Mutational analysis of a nanobody designed against a nucleotidyltransferase domain protein

The target is a nucleotidyltransferase domain-containing protein from Pseudomonadota, with the sequence: MNAYTPLLMELRNGLAAIYGDKLARLVLYGSRARGDYDARSDWDVAVFLRSFDGLLVELDRVTDVTTKILEDTGELISPQIFLVEEYASQEIPLMYAIRREGIEI

Its site combines a helical face of leucines, threonines and acidic residues with a neighboring strand and loop. The binder is a nanobody (VHH) that starts from the sequence: QVQLQESGGGLEQPGGSLRLSCATSGVIIRIFLSGWYRQAPGKQRELVATFLKDDRKLYADFVEGRFTISRDNAKNTVYLQMNGLRPEDTAVYYCHALVFFLSSYQLRNYWGQGTQVTVSS

Backbone model:
């Protein structure tokens, strides 16, 4: 999958509308990024924000967008939310995978 | 952490009914989605019905009013009442939940093992 998939464009546009410049990176990772997904695979995405108002607050905002995508396409997105400073972390094991195999959306 | 267990599948005739159950176990902080998907051989998994985080229900268009999603929060169980079954409803039906765990700060999709529904032609 690439950045031109309609659901990924809808995700990017929806999050950009909420966050503007606060949205620092949006990265597809996991089996959909690697191309080894099966028919039950969800879409693993990492949302990097410049600041948080609170993790559950940000999850609520992000899931408003992913719920709309579920309604429009039937596809499940599994979002994870990080501060942008965490992208370069060498202490978060997931970040090695995101940097190695992730696809910027 | 979270385990989903489906039951209630089986063989039915066209026009018949089945009731699927999905019991949820584990420690859950918050549920964002809870419902049912199905997958026929060689086809993609598709939404059937789900509760949304605001307790609204979302049904796929092909349901056409024949299926009803419900839940019993005291039993942590979600149900799918399937009426007016058709041969094209033949599929493995999967229970699904999108949940948040505080300990990992992760929102994750969980799937049951699946229960077969077969509607004779």

Residues are numbered sequentially along each chain, without an antibody scheme. The binder's CDR1 and CDR2 loops meet the target helix between Asp60 and Glu71, CDR3 spans the helix leucines and the strand from Leu76 to Gln80, and the framework reaches the target loop at Arg40. All structures here are models, and the binding outcomes are predicted from them rather than measured. Each mutant is built on, and compared with, the best binder so far, called the parent sequence.

The mutant K53R+L107K is predicted to bind much more weakly. In the parent, binder Lys53 forms salt bridges with target Asp60 and Asp64, while binder Leu107 rests on target Leu59 and Pro79 and makes a backbone hydrogen bond to Gln80. The mutant cannot be placed reliably. A charge in the nonpolar setting of Leu107 is a plausible cost, but the two mutations are not separated.

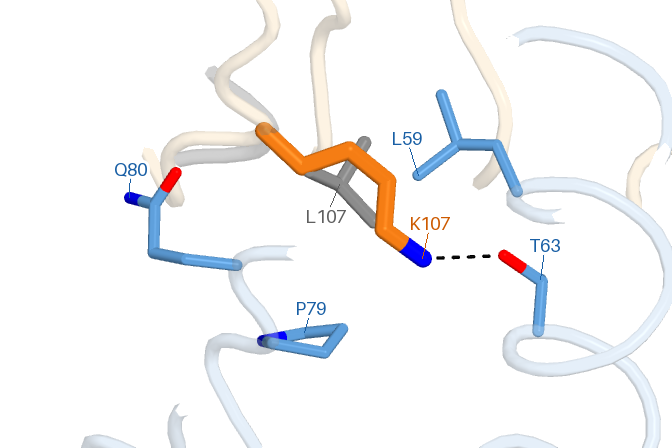
L107K beside target Leu59, Thr63, Pro79 and Gln80, with the old side chain gray, the new one orange and target residues blue. The close-ups each come from a single predicted structure, whose polar contacts are dashed; the text counts only contacts that most of the models share.

F32Y+R56Q+F100L is expected to be a weaker binder. The parent's Phe32 contacts target Thr63, its Arg56 pairs with target Glu71, and its Phe100 covers target Leu55, Leu56 and Leu59. The new contacts are uncertain, although glutamine cannot form a salt bridge and leucine offers less surface than phenylalanine.

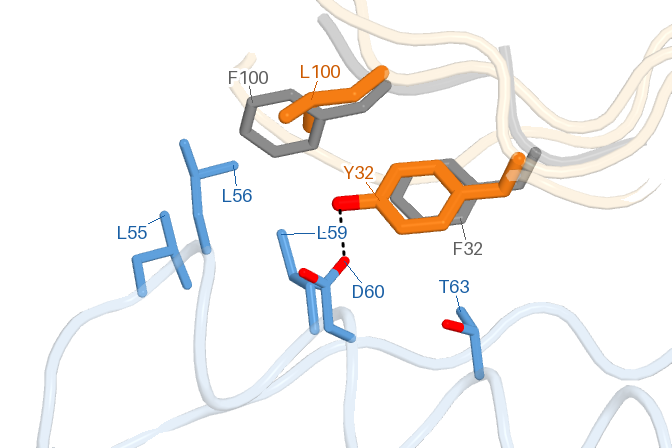
F32Y and F100L with target Leu55, Leu56, Leu59, Asp60 and Thr63.

K53I+F100L is predicted to destabilize the complex greatly, and it yields no dependable binding geometry. Isoleucine can reproduce neither the salt bridges of binder Lys53 nor its hydrogen bonds to target Thr63 and the Asp60 backbone. The smaller side chain at binder position 100 may add to the loss.

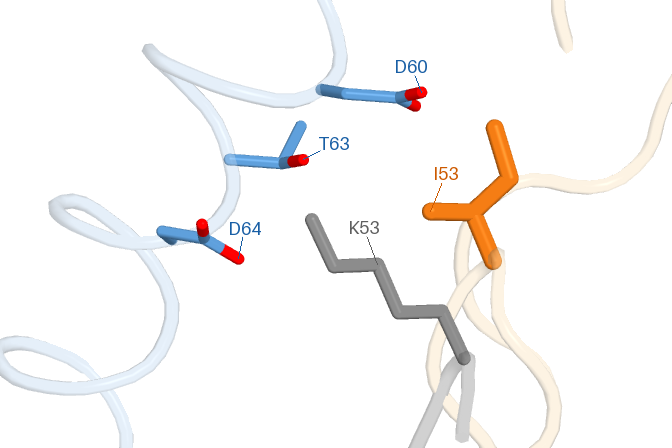
K53I near target Asp60, Thr63 and Asp64.

With L33F+T50V+L52W, the nanobody is expected to be a far weaker binder. Binder Leu33 and Leu52 originally lie against target Leu70 and Thr67, respectively, and binder Thr50 only grazes Leu70. The aromatic replacements may crowd the helix, though the model is too uncertain to show this.

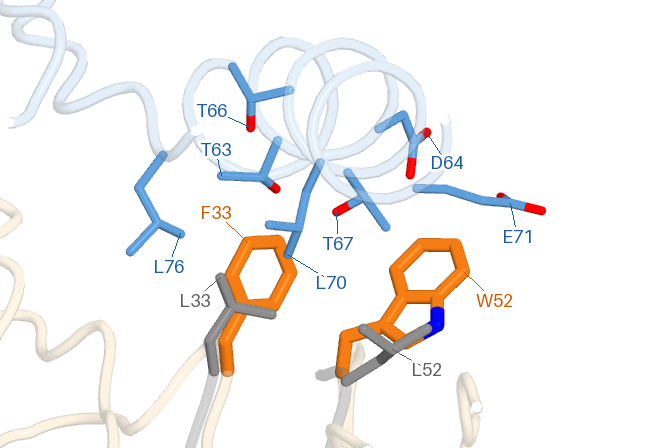
L33F and L52W along the target helix around Thr67, Leu70 and Glu71.

T50R+L107T is predicted to bind more weakly, again without a well-defined placement. Arginine brings a long, charged side chain to a position beside target Leu70, and threonine has less nonpolar surface than leucine to offer target Leu59 and Pro79. Either change could be responsible.

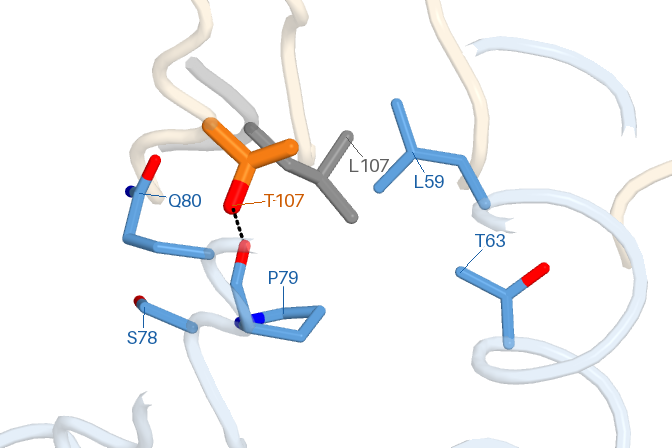
L107T with target Leu59, Ser78, Pro79 and Gln80.

Combining R56L+F100L is predicted to destabilize the complex severely. Leucine at binder position 56 cannot keep the salt bridge to target Glu71, and position 100 loses the ring that covers the helix leucines. How the mutant would sit on the target is unresolved.

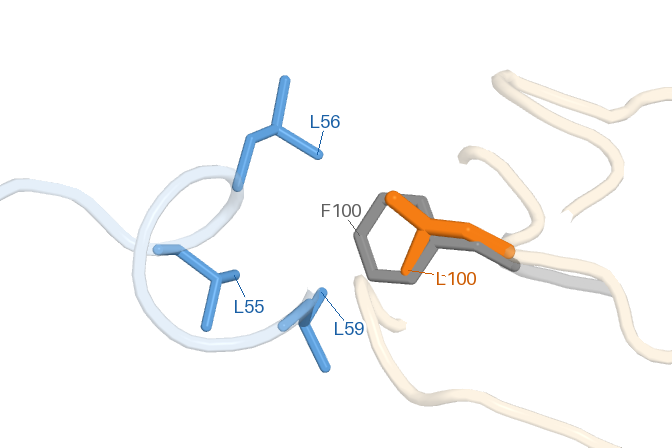
F100L beside target Leu55, Leu56 and Leu59.

The CDR2 mutant K53H+L58E is expected to be a much weaker binder. Its contacts cannot be assigned, but charge offers an explanation. A mostly neutral histidine replaces the lysine facing target Asp60 and Asp64, while glutamate replaces a leucine lying against target Glu71 and may be repelled there.

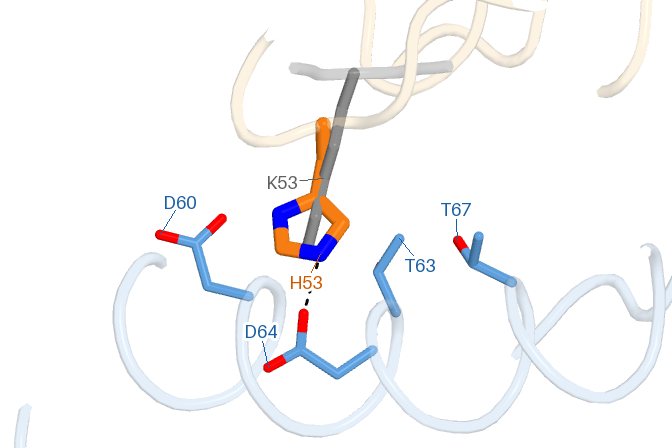
K53H with target Asp60, Thr63, Asp64 and Thr67.

L52T+L98Q+Q106L is predicted to bind more tightly and becomes the parent sequence. Binder Leu98 has no stable contact, whereas Gln98 hydrogen-bonds to the backbone of target Ile77, plausibly securing CDR3 to the strand. Binder Thr52 and Leu106 preserve the contacts with target Thr67 and Gln80. Elsewhere, binder Leu47 gains contact with target Leu70, and binder Lys53 exchanges its salt bridge to target Asp60 for simple packing. The gain cannot be assigned to one mutation.

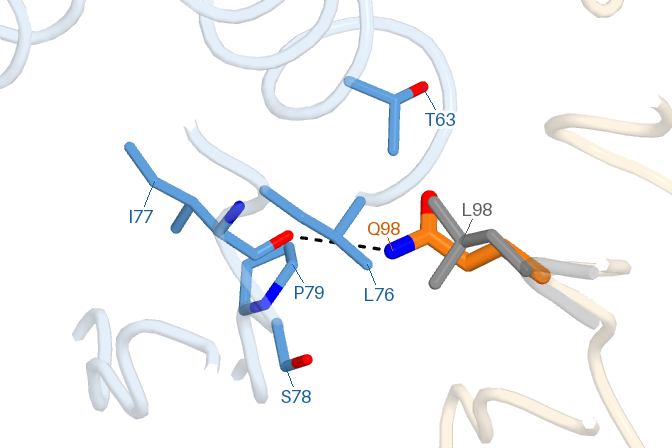
L98Q beside target Leu76, Ile77, Ser78 and Pro79.

V99I+F101T is predicted to stabilize the complex, and both mutations are carried forward. Neither CDR3 position holds a steady contact before or after, and binder Tyr105 loses its packing against target Leu55. The contacts therefore do not explain the improvement.

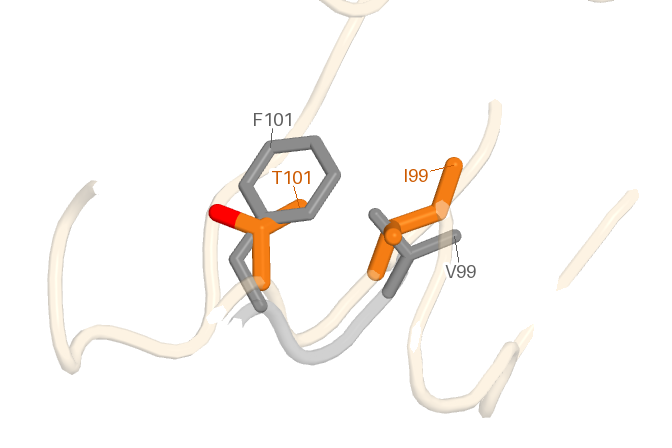
V99I and F101T, with no target residue close enough to be drawn.

F32L+L106S+N109W is predicted to bind far more weakly. In the current parent, binder Phe32 lies across target Leu59, Asp60 and Thr63, and binder Leu106 meets target Gln80. Binder Asn109 hydrogen-bonds to target Asp42 and Ser78 and touches Leu76. Tryptophan may fit this polar arrangement poorly, and Leu32 may cover less of the helix, but no reliable structure supports either reading.

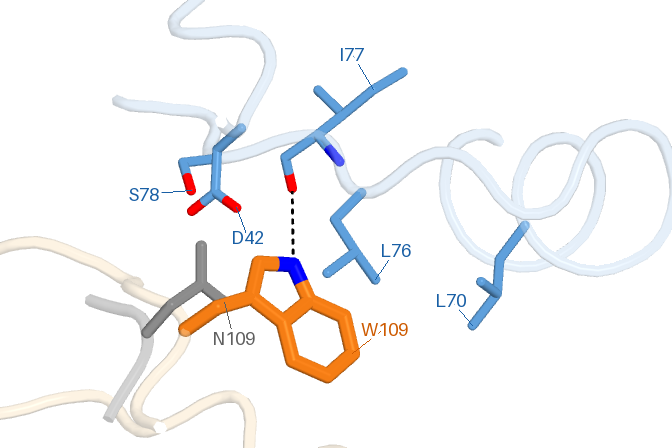
N109W near target Asp42, Leu76, Ile77 and Ser78.

K53N+Y105D is expected to be a weaker binder. Binder Asn53 keeps the hydrogen bond to target Thr63 but loses the Asp64 salt bridge and the contacts with Asp60. Binder position 105 has no persistent contact in either form, so the missing positive charge at position 53 is the likelier cause.

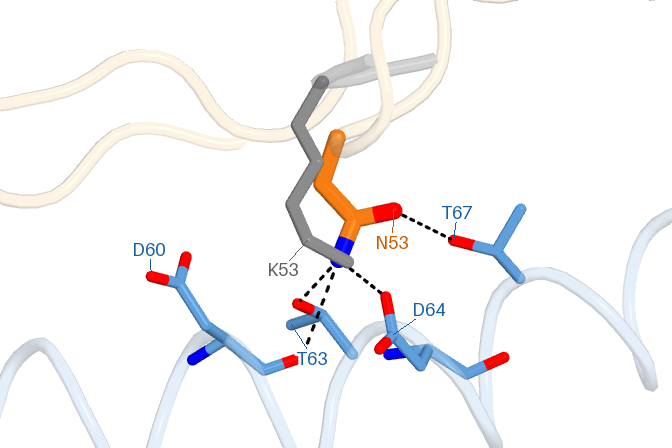
K53N with target Asp60, Thr63, Asp64 and Thr67.

For S34M+Y105D, predicted binding is essentially unchanged, and the parent sequence is retained. Neither serine nor methionine at binder position 34 engages the target steadily, and binder Asp105 only brushes target Leu55. This tolerance supports the inference that K53N drives the preceding loss.

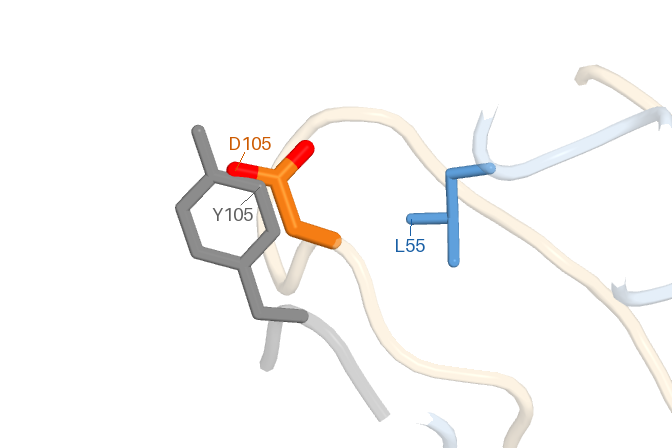
Y105D beside target Leu55.

T52S+L106M is predicted to bind about as tightly as the parent and is not adopted. Lacking threonine's methyl group, binder Ser52 makes only marginal contact with target Thr67, while binder Met106 rests on target Gln80 as leucine does. Both positions appear to accept conservative changes.

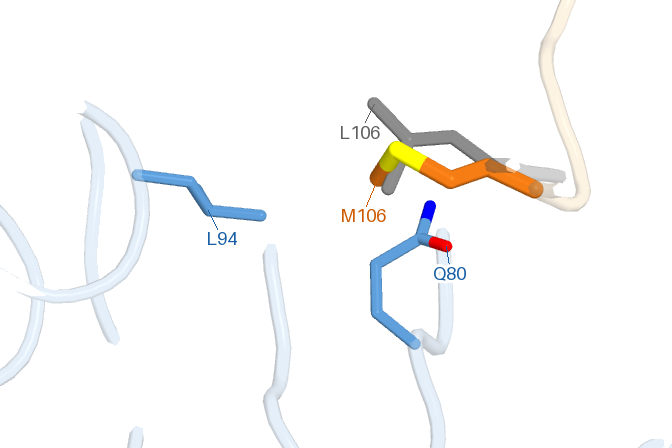
L106M with target Gln80 and Leu94.

K53R+L106S is expected to be a stronger binder and becomes the parent sequence. Binder Arg53 forms salt bridges with both target Asp60 and Asp64, where the parent's lysine pairs only with Asp64, although the lysine's hydrogen bonds are lost. The broad guanidinium group may span the acids better. Binder Ser106 retains little contact with target Gln80, while binder Arg30 and Tyr105 gain packing against target Leu56 and Leu55, respectively. Both mutations occur in earlier unfavorable mutants, suggesting that their partners, or the different parent, account for those losses.

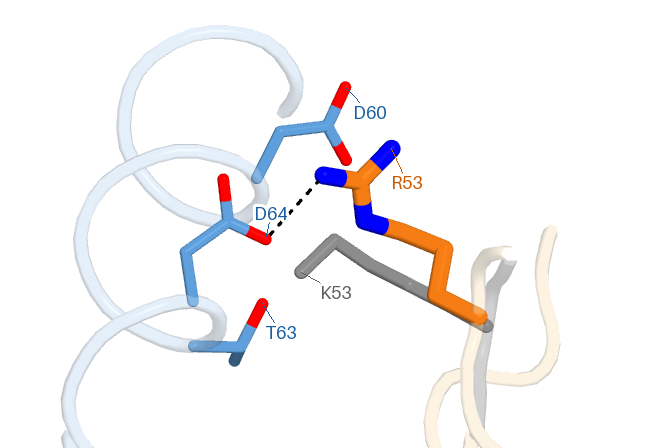
K53R near target Asp60, Thr63 and Asp64.

L33Y+H96F+Y105N is predicted to destabilize the complex greatly. Binder Tyr33 keeps the contact with target Leu70 and adds hydrogen bonds to Thr66 and Thr67 and packing against Thr67 and Leu76. Binder Phe96 meets target Leu76 as histidine does. However, binder Asn105 scarcely reaches target Leu55, and binder Arg30 loses contact with target Leu56. These changes do not readily explain so large a loss, and they show that added contacts need not improve predicted binding.

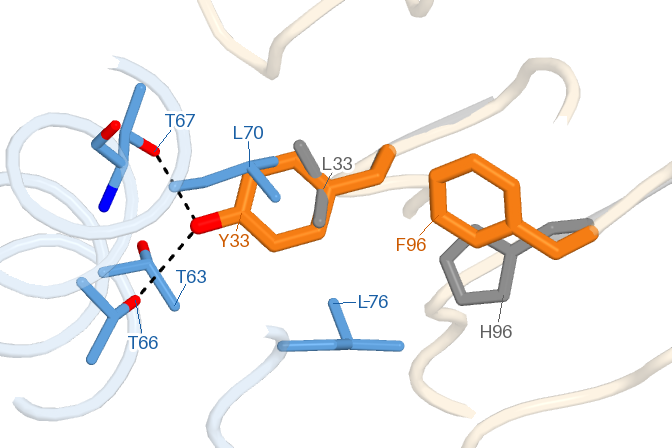
L33Y and H96F with target Thr66, Thr67, Leu70 and Leu76.

R56G+F100L is predicted to bind much more weakly. Binder Gly56 loses the salt bridge to target Glu71, whereas binder Leu100 still contacts target Leu55, Leu56 and Leu59. Binder Leu58 gains contact with target Leu70, but binder Leu107 loses its backbone hydrogen bond to target Gln80. The lost polar interactions probably contribute, though the effect of F100L is never isolated.

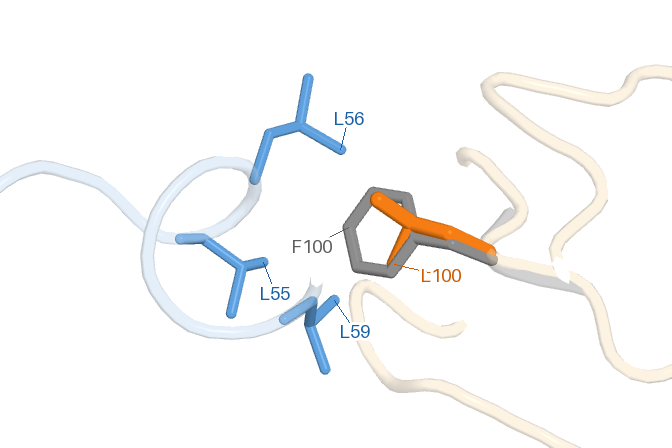
F100L against target Leu55, Leu56 and Leu59.

The best design carries L52T+K53R+L98Q+V99I+F101T+Q106S relative to the start. It is predicted to bind much more tightly than the starting nanobody, through a confidently modeled interface. Its sequence is: QVQLQESGGGLEQPGGSLRLSCATSGVIIRIFLSGWYRQAPGKQRELVATFTRDDRKLYADFVEGRFTISRDNAKNTVYLQMNGLRPEDTAVYYCHAQIFTLSSYSLRNYWGQGTQVTVSS

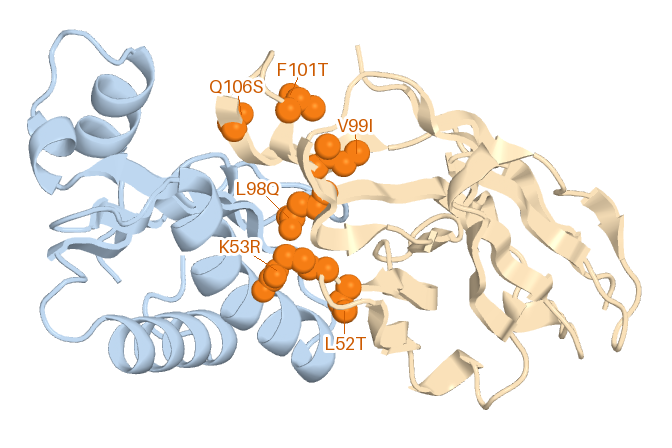
The final complex, with the target pale blue, the binder pale orange and side chains that differ from the start as orange spheres.

Overall, the predictions favor positive binder residues along the acidic target helix: Arg53 at Asp60 and Asp64, Arg30 at Asp60, and Arg56 at Glu71. They also favor keeping nonpolar binder side chains against the target's leucines, with Phe100 over Leu55, Leu56 and Leu59, Phe32 and Leu107 at Leu59, and Leu33 at Leu70. The target strand and loop appear to suit hydrogen-bonding partners, supplied by binder Gln98, Asn109 and the Leu107 backbone. Binder positions 34, 105 and 106 seem more permissive, and a small side chain suffices at 52. Because the mutations are tested in groups, these assignments remain inferences. The predictions disfavor combinations that remove the binder's positive charge at 53 or 56, place an acid at 58, shrink Phe32 or Phe100, make 107 polar, or add bulk at 33, 50, 52 or 109.